# Shaping a minibinder for a Bacteroidales aspartic protease

The target is a clan AA aspartic protease from Bacteroidales, and the sequence here may represent a single domain of it.

Target sequence: MGMTKSVKFKIVDFSEDGYHWLIECHLNGNGFYLVLDTGASRTVIDKNILGDIELEQHPNSLVLGFNSQTDSVSTATLKSFYIGNVEINNFQVAVSDLSFLSSSYYEISGVKIGGVLGCDFLMNYVTSINIKRQRINFKNIGE

The site includes a target strand running from T127 to N130, followed by I131, K132 and R133 in a helical stretch. The target's C119, L122, M123 and V126 precede that strand, while I11, Y19, W21 and the loop around T38 supply more surface.

The starting binder has 63 residues: SDLIISVNKNGRLMYEDYVIKELVLFRYEGKPYVAARGQRSDGKWITFVYDLDDNFFVYMKRQ

In silico complex, binder last:
């Protein structure tokens, strides 16, 4: 019987910044959380998580970051990227320095926030979100 | 019953054929809830509140 891939998210209270949906991710074996942001058009990853991945420059491709103003015009194509246990290949994301935001949210939540997952992620990879089970169901990911 | 939110071709959240316009997670008296408002292509709307602890709709209104 085939299996539909799904990944658990958790709902975390950031007090005055409200509730956010966090998804555990790994890049090159390093763990962090991304915030699912349905209002963001583009996924943005903290420059400090990427290591030495080659950046690409694009004029004004994304301006928005998580609770901060971003001026990123840089992108990267992720390799060895996992959302939970689901590998995502060749995912192009915007890159910005989110170290201040990451530090601020770490003090509140105790977890490392590495950026936001936006509508590009939802459109390309997600079929549905089961709120009761706190799971995100993926499309186009093997059985 | 499960609350399932689908994703349309444009990356927008859907409940049934309503595009979700607002979706808020909140606590009331220590219990977690989801409130949402959505609009269908013909302009009709839905509003609901879902109890995350007991897993049922405590409120739903359709136009």
């Amino acid at each position: 019987m085939g299996m539909t891939k799904s990944v658990k998210f958790k709902i975390v209270d950031f007090s005055e910044d409200g509730y956010h949906w966090l998804i555990e991710c790994h890049l090159n074996g390093n763990g962090f959380y991304l915030v699912l942001d349905t209002g963001a058009s583009r996924t943005v990853i903290d420059k400090n998580i990427l290591g030495d991945i080659e950046l690409e420059q694009h004029p004004n491709s994304l301006v928005l970051g998580f609770n901060s103003q971003t001026d990123s015009v840089s992108t990267a194509t992720l390799k060895s990227f996992y959302i939970g246990n689901v590998e995502i290949n060749n995912f192009q994301v915007a890159v910005s320095d989110l170290s201040f935001l990451s530090s601020s949210y770490y003090e509140i939540s105790g977890v490392k926030i590495g950026g936001v997952l936006g509508c590009d992620f939802l459109m390309n990879y997600v079929t549905s979100i089961n709120i009761k089970r706190q799971r995100i169901n993926f499309k186009n990911i093997g059985e | 019953s499960d609350l399932i939110i689908s994703v349309n071709k444009n990356g927008r959240l859907m409940y049934e054929d309503y595009v979700i316009k607002e979706l808020v997670l909140f606590r009331y008296e220590g219990k977690p809830y989801v409130a949402a408002r959505g609009q269908r292509s013909d302009g009709k709307w839905i509003t609901f509140v879902y109890d995350l602890d007991d897993n049922f709709f405590v409120y739903m209104k359709r136009q």

Every verdict on binding below comes from a computed assessment of a modelled structure, so neither structures nor outcomes are measurements. Each variant is made from the best design so far and compared with it, and replacements always refer to the binder.

## The paired strands and their surroundings

True or false: the G11L variant would outperform the starting design in binding the target. False, it is predicted to do far worse. The binder's G11, in its second strand, only grazes the target's C119, L122 and M123. With leucine there, the model finds no reliable way to seat the binder. Glycine has no side chain and permits unusual backbone angles, so leucine may either crowd the target's helix or strain the binder.

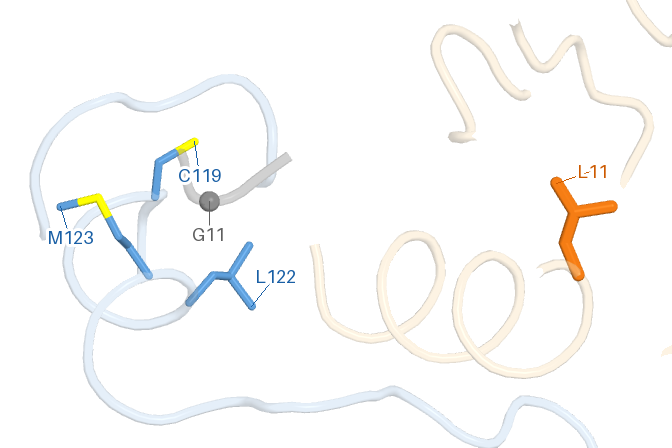
G11L overlaid on the earlier pose, with the old residue in gray, the new side chain in orange and target residues C119, L122 and M123 in blue. Here and below, any dashes link polar atoms that lie close in one sampled model; the text counts only contacts that most of the models share.

What happens to binding in the I4E variant? It is predicted to stay about the same. The binder's I4, in the first strand, rests against the target's N130. Glutamate instead leans on the target's S128 and forms hydrogen bonds with S128 and N137. These polar neighbours appear to accept either arrangement, and the starting design is kept.

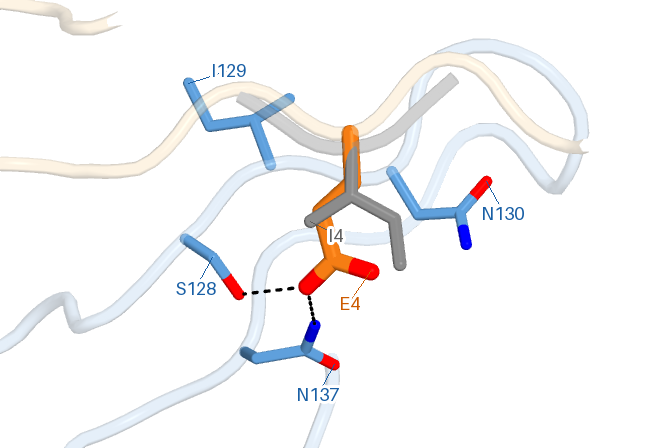
I4E beside target residues S128, I129, N130 and N137.

Assuming the I4F/K9W variant were built, would it beat the starting design? Probably not, as the prediction has it falling short. Beforehand, the binder's I4 meets the target's N130, and its loop residue K9 brushes the target's M123. With two bulky aromatics in their place, the binder's position becomes uncertain, and neither replacement can be blamed alone.

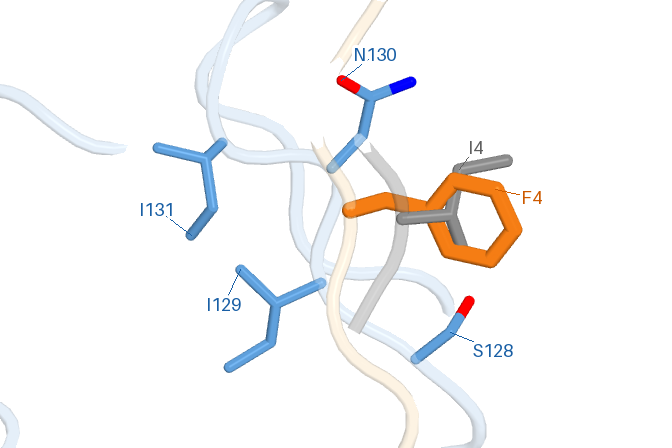
I4F with target residues S128, I129, N130 and I131.

## The face of the binder's sheet

If you tried V34L in the binder, what outcome would you anticipate? A large improvement in predicted binding. The binder's V34, in the fourth strand, scarcely reaches the target's I131, whereas leucine settles against both I131 and W21. The extra carbon plausibly fills a gap between nonpolar surfaces. Elsewhere, the binder's L23 loses contact with the target's W21, and its R27 shifts a hydrogen bond from the target's Y19 to the backbone of S15. V34L is carried forward.

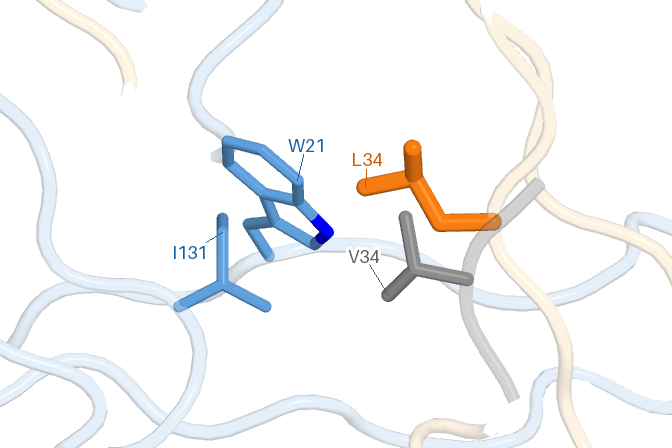
V34L with target residues W21 and I131.

Is G11M tolerated without loss of affinity? No, predicted affinity falls sharply. Where the binder's glycine skims the target's C119, L122 and M123, methionine leaves no dependable model of the complex. Methionine is unbranched and flexible, so the trouble with leucine here seems to go beyond its particular shape.

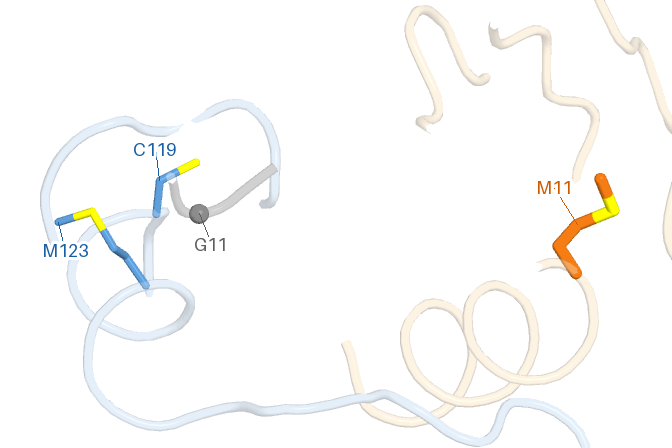
G11M overlaid on the earlier pose, near target residues C119 and M123.

## Around the target's L122 and T38

Could I4T/V7E give the binder a tighter hold on the target? No, the modelled hold is far looser. In the best design so far, I4 lies along the target's strand, while V7 nestles against the target's L122, V126 and T127 and shares a backbone hydrogen bond with T127. The variant has no convincing placement. Burying a charge beside nonpolar side chains is a likely cost, although I4T may contribute.

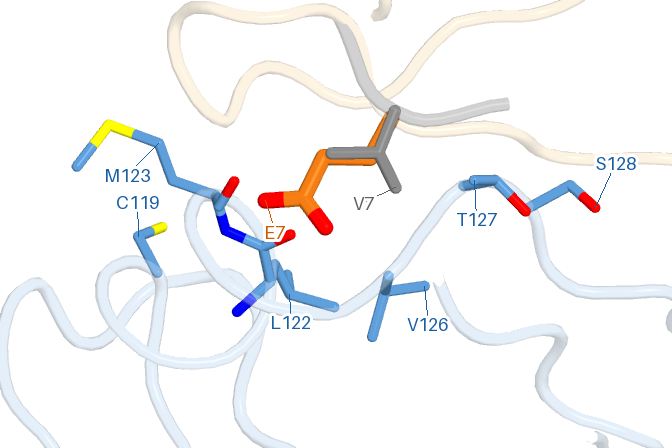
V7E overlaid on the earlier pose, among target residues C119, L122, M123, V126, T127 and S128.

True or false: the G11I variant would bind better than the best design so far. False, it is expected to bind far less well. Glycine's glancing approach to the target's C119, L122 and M123 gives way to a complex that cannot be modelled with confidence. Isoleucine generally suits strands, but that preference apparently cannot make up for its bulk here.

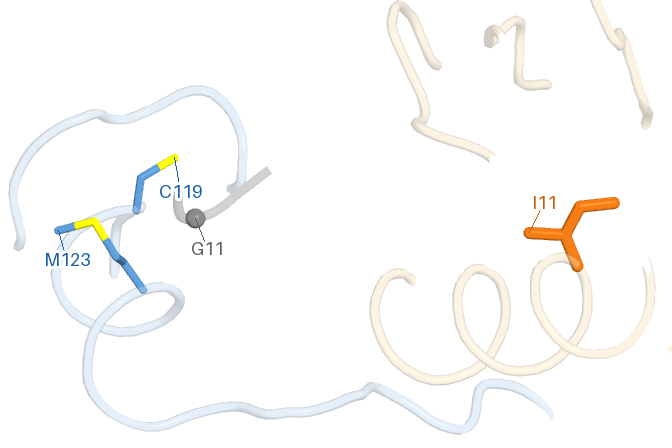
G11I overlaid on the earlier pose, beside target residues C119 and M123.

What happens to binding in the G11R variant? In the prediction, it drops steeply. Arginine puts a long, charged side chain where glycine lightly meets the target's helix at C119 and M123, and no trustworthy arrangement emerges. Since charged and nonpolar replacements fare alike, limited room or backbone geometry is a better explanation than polarity.

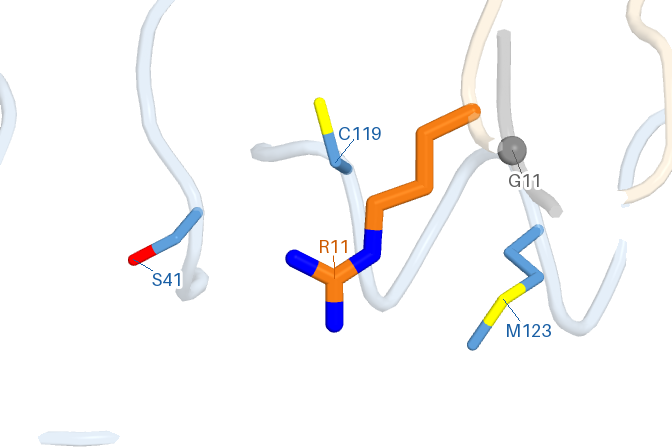
G11R with target residues S41, C119 and M123.

Assuming the L13H variant were built, would it beat the best design so far? Probably not, since its computed binding falls far short. The binder's L13, in the second strand, lies against the target's T38. With histidine, the model cannot settle on a bound position. A flat, polar ring may be a poor substitute for leucine's nonpolar tip against this loop.

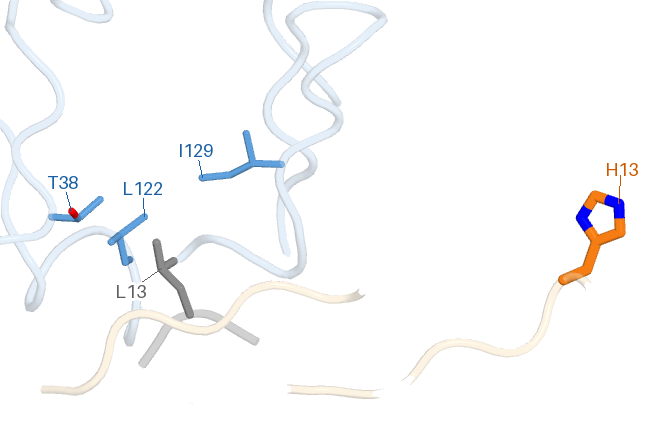
L13H overlaid on the earlier pose, with target residues T38, L122 and I129.

## The binder's N-terminal loop and first strand

If you tried L3Y/L13V, what would you expect for binding? A large predicted decline. The binder's L3 touches the target's I131 and shares a backbone hydrogen bond with it, while L13 meets the target's T38. The variant's placement is too uncertain to trace either contact. Tyrosine may be too large, valine too short, or both.

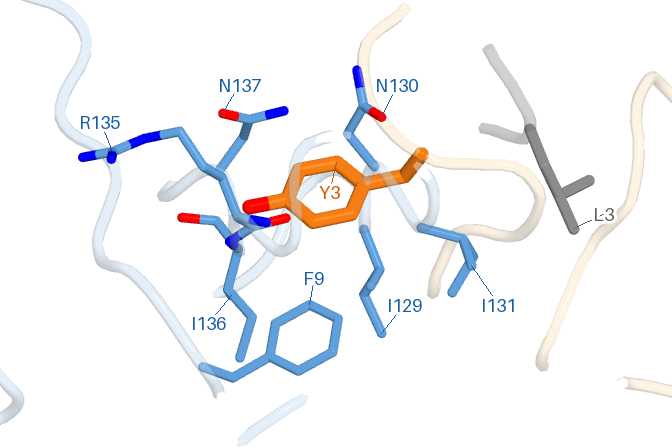
L3Y overlaid on the earlier pose, with target residues including F9, I129, N130 and I131.

Is I4T/K9R tolerated without loss of affinity? No, the model indicates a loss. Threonine only skims the target's S128, I129 and N130, and arginine stays as marginal to the target's M123 as lysine is. The binder's D2 stops resting on the target's N130, although its L23 regains the target's W21. Looser packing around N130 might matter, but the effects of the two replacements cannot be separated.

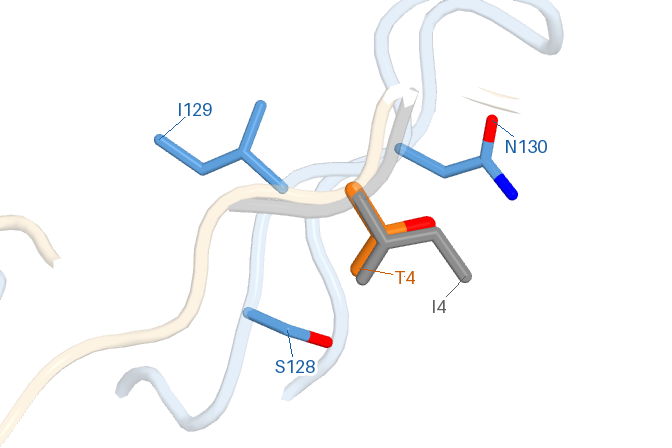
I4T beside target residues S128, I129 and N130.

Could D2E tighten the binder's hold? No, the predicted hold stays similar. The binder's D2 lies against the target's N130 and K132, hydrogen bonds to N130 and forms salt bridges with K132 and R133. Glutamate keeps the hydrogen bond, the packing against K132 and the bridge to R133, so retaining a negative charge may be enough.

Farther away, the binder's L25 gains the target's I11, its L34 loses the target's W21, and its R27 hydrogen bond returns from the target's S15 to Y19. With no net gain, aspartate stays.

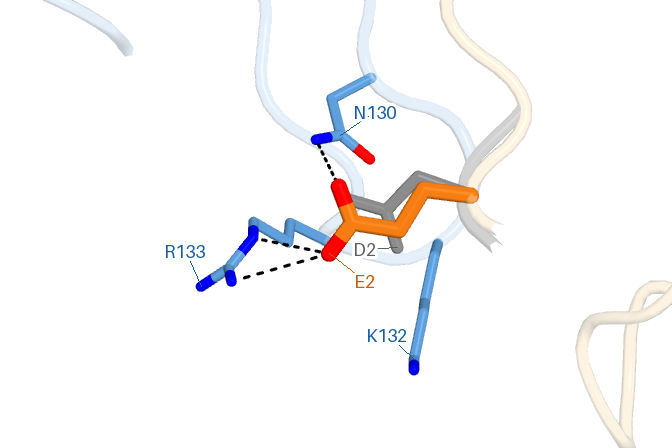
D2E with target residues N130, K132 and R133.

True or false: the V7T/Y50M variant would outperform the best design so far. False, its predicted binding is much weaker. Threonine keeps valine's contacts with the target's L122, V126 and T127, and adds hydrogen bonds to the backbone of V126 and T127. In the binder's fifth strand, however, Y50 rests on the target's I131, and methionine finds no lasting contact.

The binder also loses L52's contact with the target's I11 and R27's bond to the target's S15, while L23 regains the target's W21. Lost nonpolar packing or a buried hydroxyl could explain the decline. Extra hydrogen bonds do not guarantee a better design.

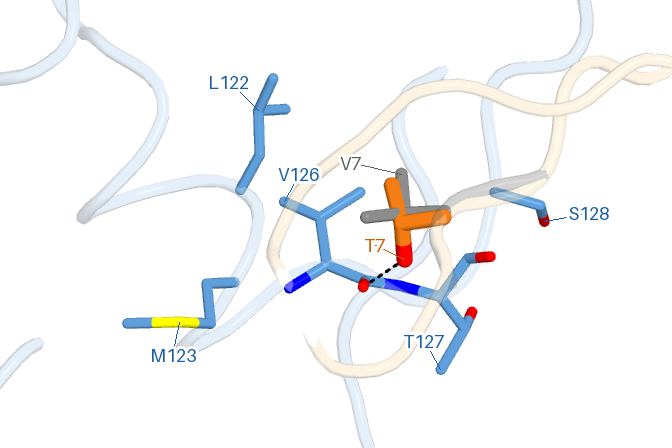
V7T among target residues L122, M123, V126, T127 and S128.

What happens to binding in the D2I variant? It is expected to fall a long way. Isoleucine cannot reproduce aspartate's hydrogen bond to the target's N130 or its salt bridges with K132 and R133, and the binder no longer docks convincingly. Set beside the tie with glutamate, this suggests that the basic patch favors an acidic partner.

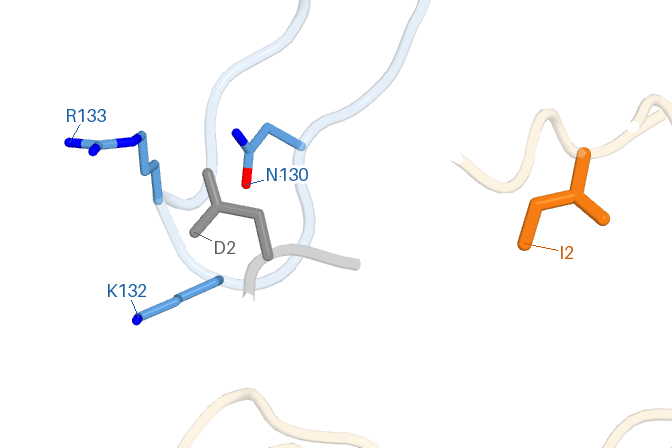
D2I overlaid on the earlier pose, near target residues N130, K132 and R133.

Assuming the V7A variant were built, would it bind better than the best design so far? Probably not, as it is predicted to trail far behind. Valine fits against the target's L122, V126 and T127, whereas alanine yields no reliable bound structure. Alanine could in principle make the same backbone hydrogen bond to T127, so valine's nonpolar bulk, and perhaps its preference for strands, seems to matter.

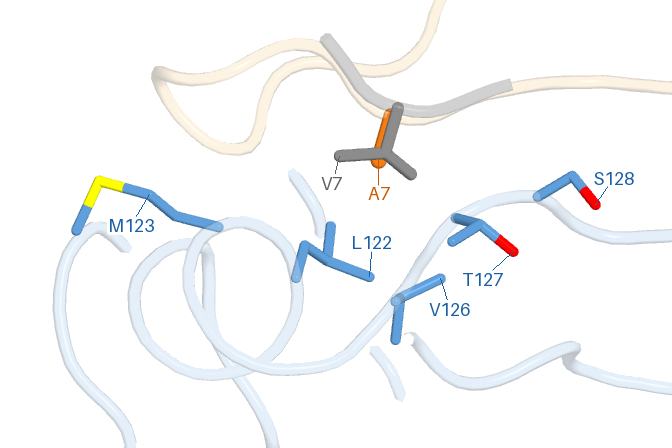
V7A with target residues L122, M123, V126, T127 and S128.

## The nonpolar surface from Y19 to I131

If you tried P32V, what outcome would you anticipate? A large improvement in computed binding. Both proline and valine, in the binder's fourth strand, sit against the target's Y19. The binder's L25 gains contact with the target's I11. Its R27 gains a hydrogen bond to the target's Y19 but gives up packing on that ring, a salt bridge with D13 and a bond to the S15 backbone.

These exchanges do not clearly explain so large a gain. Valine may make the strand more regular by supplying the backbone NH that proline lacks. P32V joins V34L in the best design so far.

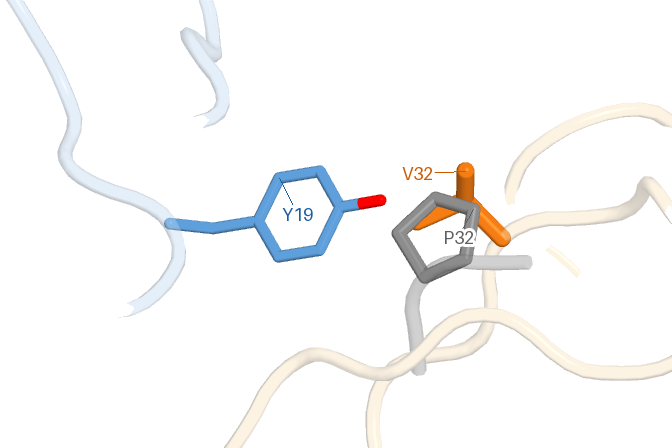
P32V beside target residue Y19.

Is S1D/L25Y tolerated without loss of affinity? No, much of the predicted affinity is lost. The binder's first residue only brushes the target's K132, as either serine or aspartate. In the third strand, tyrosine keeps L25's contacts with the target's I11, Y19 and W21 and adds a hydrogen bond to W21, but the binder's Y50 comes away from the target's I131. The larger ring may prop the surfaces apart, though an effect of S1D cannot be excluded.

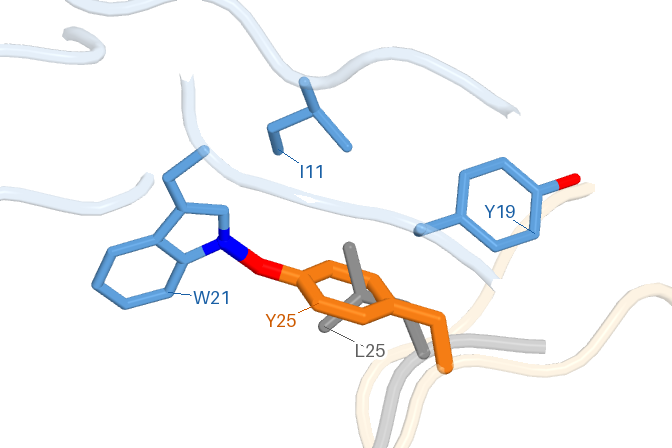
L25Y with target residues I11, Y19 and W21.

Could S1V/I5L give the binder a tighter hold? Yes, the prediction is for a tighter hold. Valine, like serine, hardly reaches the target's K132, and leucine preserves I5's backbone hydrogen bond with the target's I129 and its contact with I131. The binder's L13 now also meets the target's I129, while its D2 stops packing against the target's K132 but keeps the salt bridge. A subtle repacking around I129 may be responsible, though neither replacement can take the credit alone. Both are carried forward.

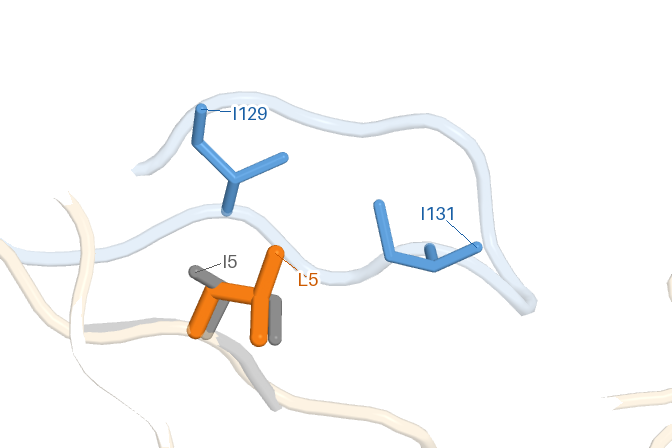
I5L with target residues I129 and I131.

## What this target wants from a binder

The best design overall is S1V/I5L/P32V/V34L. It is predicted to bind far better than the starting design, and its interface is modelled with confidence.

Final sequence: VDLILSVNKNGRLMYEDYVIKELVLFRYEGKVYLAARGQRSDGKWITFVYDLDDNFFVYMKRQ

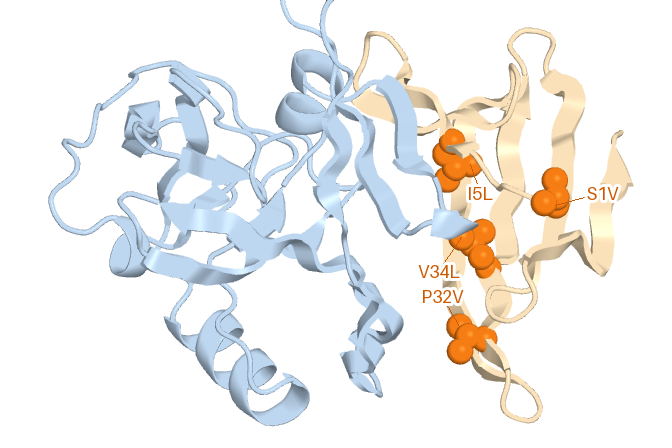
The whole final complex, with the target in pale blue, the binder in pale orange and the side chains that differ from the start as orange spheres.

The predictions favor a binder that pairs its backbone with the target's, through binder L3, L5 and V7 opposite target I131, I129 and T127 respectively. Valine suits binder position 7, where it also meets the target's L122 and V126. Binder position 2 does well with either aspartate or glutamate facing the target's N130, K132 and R133, and position 4 accepts isoleucine or glutamate.

Across the sheet, the models favor well-fitted nonpolar side chains. The binder's L34 and Y50 cover the target's I131, and its L23, L25 and V32 cover the patch formed by the target's I11, Y19 and W21. Leucine at 34 and valine at 32 have the clearest support, since each gives a large predicted gain on its own. The binder's L13 spans the target's T38 and I129, while its R12 bonds to the T38 backbone and rests on the target's C119.

The predictions argue against replacing the binder's G11 with a bulky residue, shrinking V7, putting histidine at 13, making position 2 nonpolar or leaving proline at 32. They also counsel caution about adding hydrogen bonds when nonpolar contacts are lost in exchange.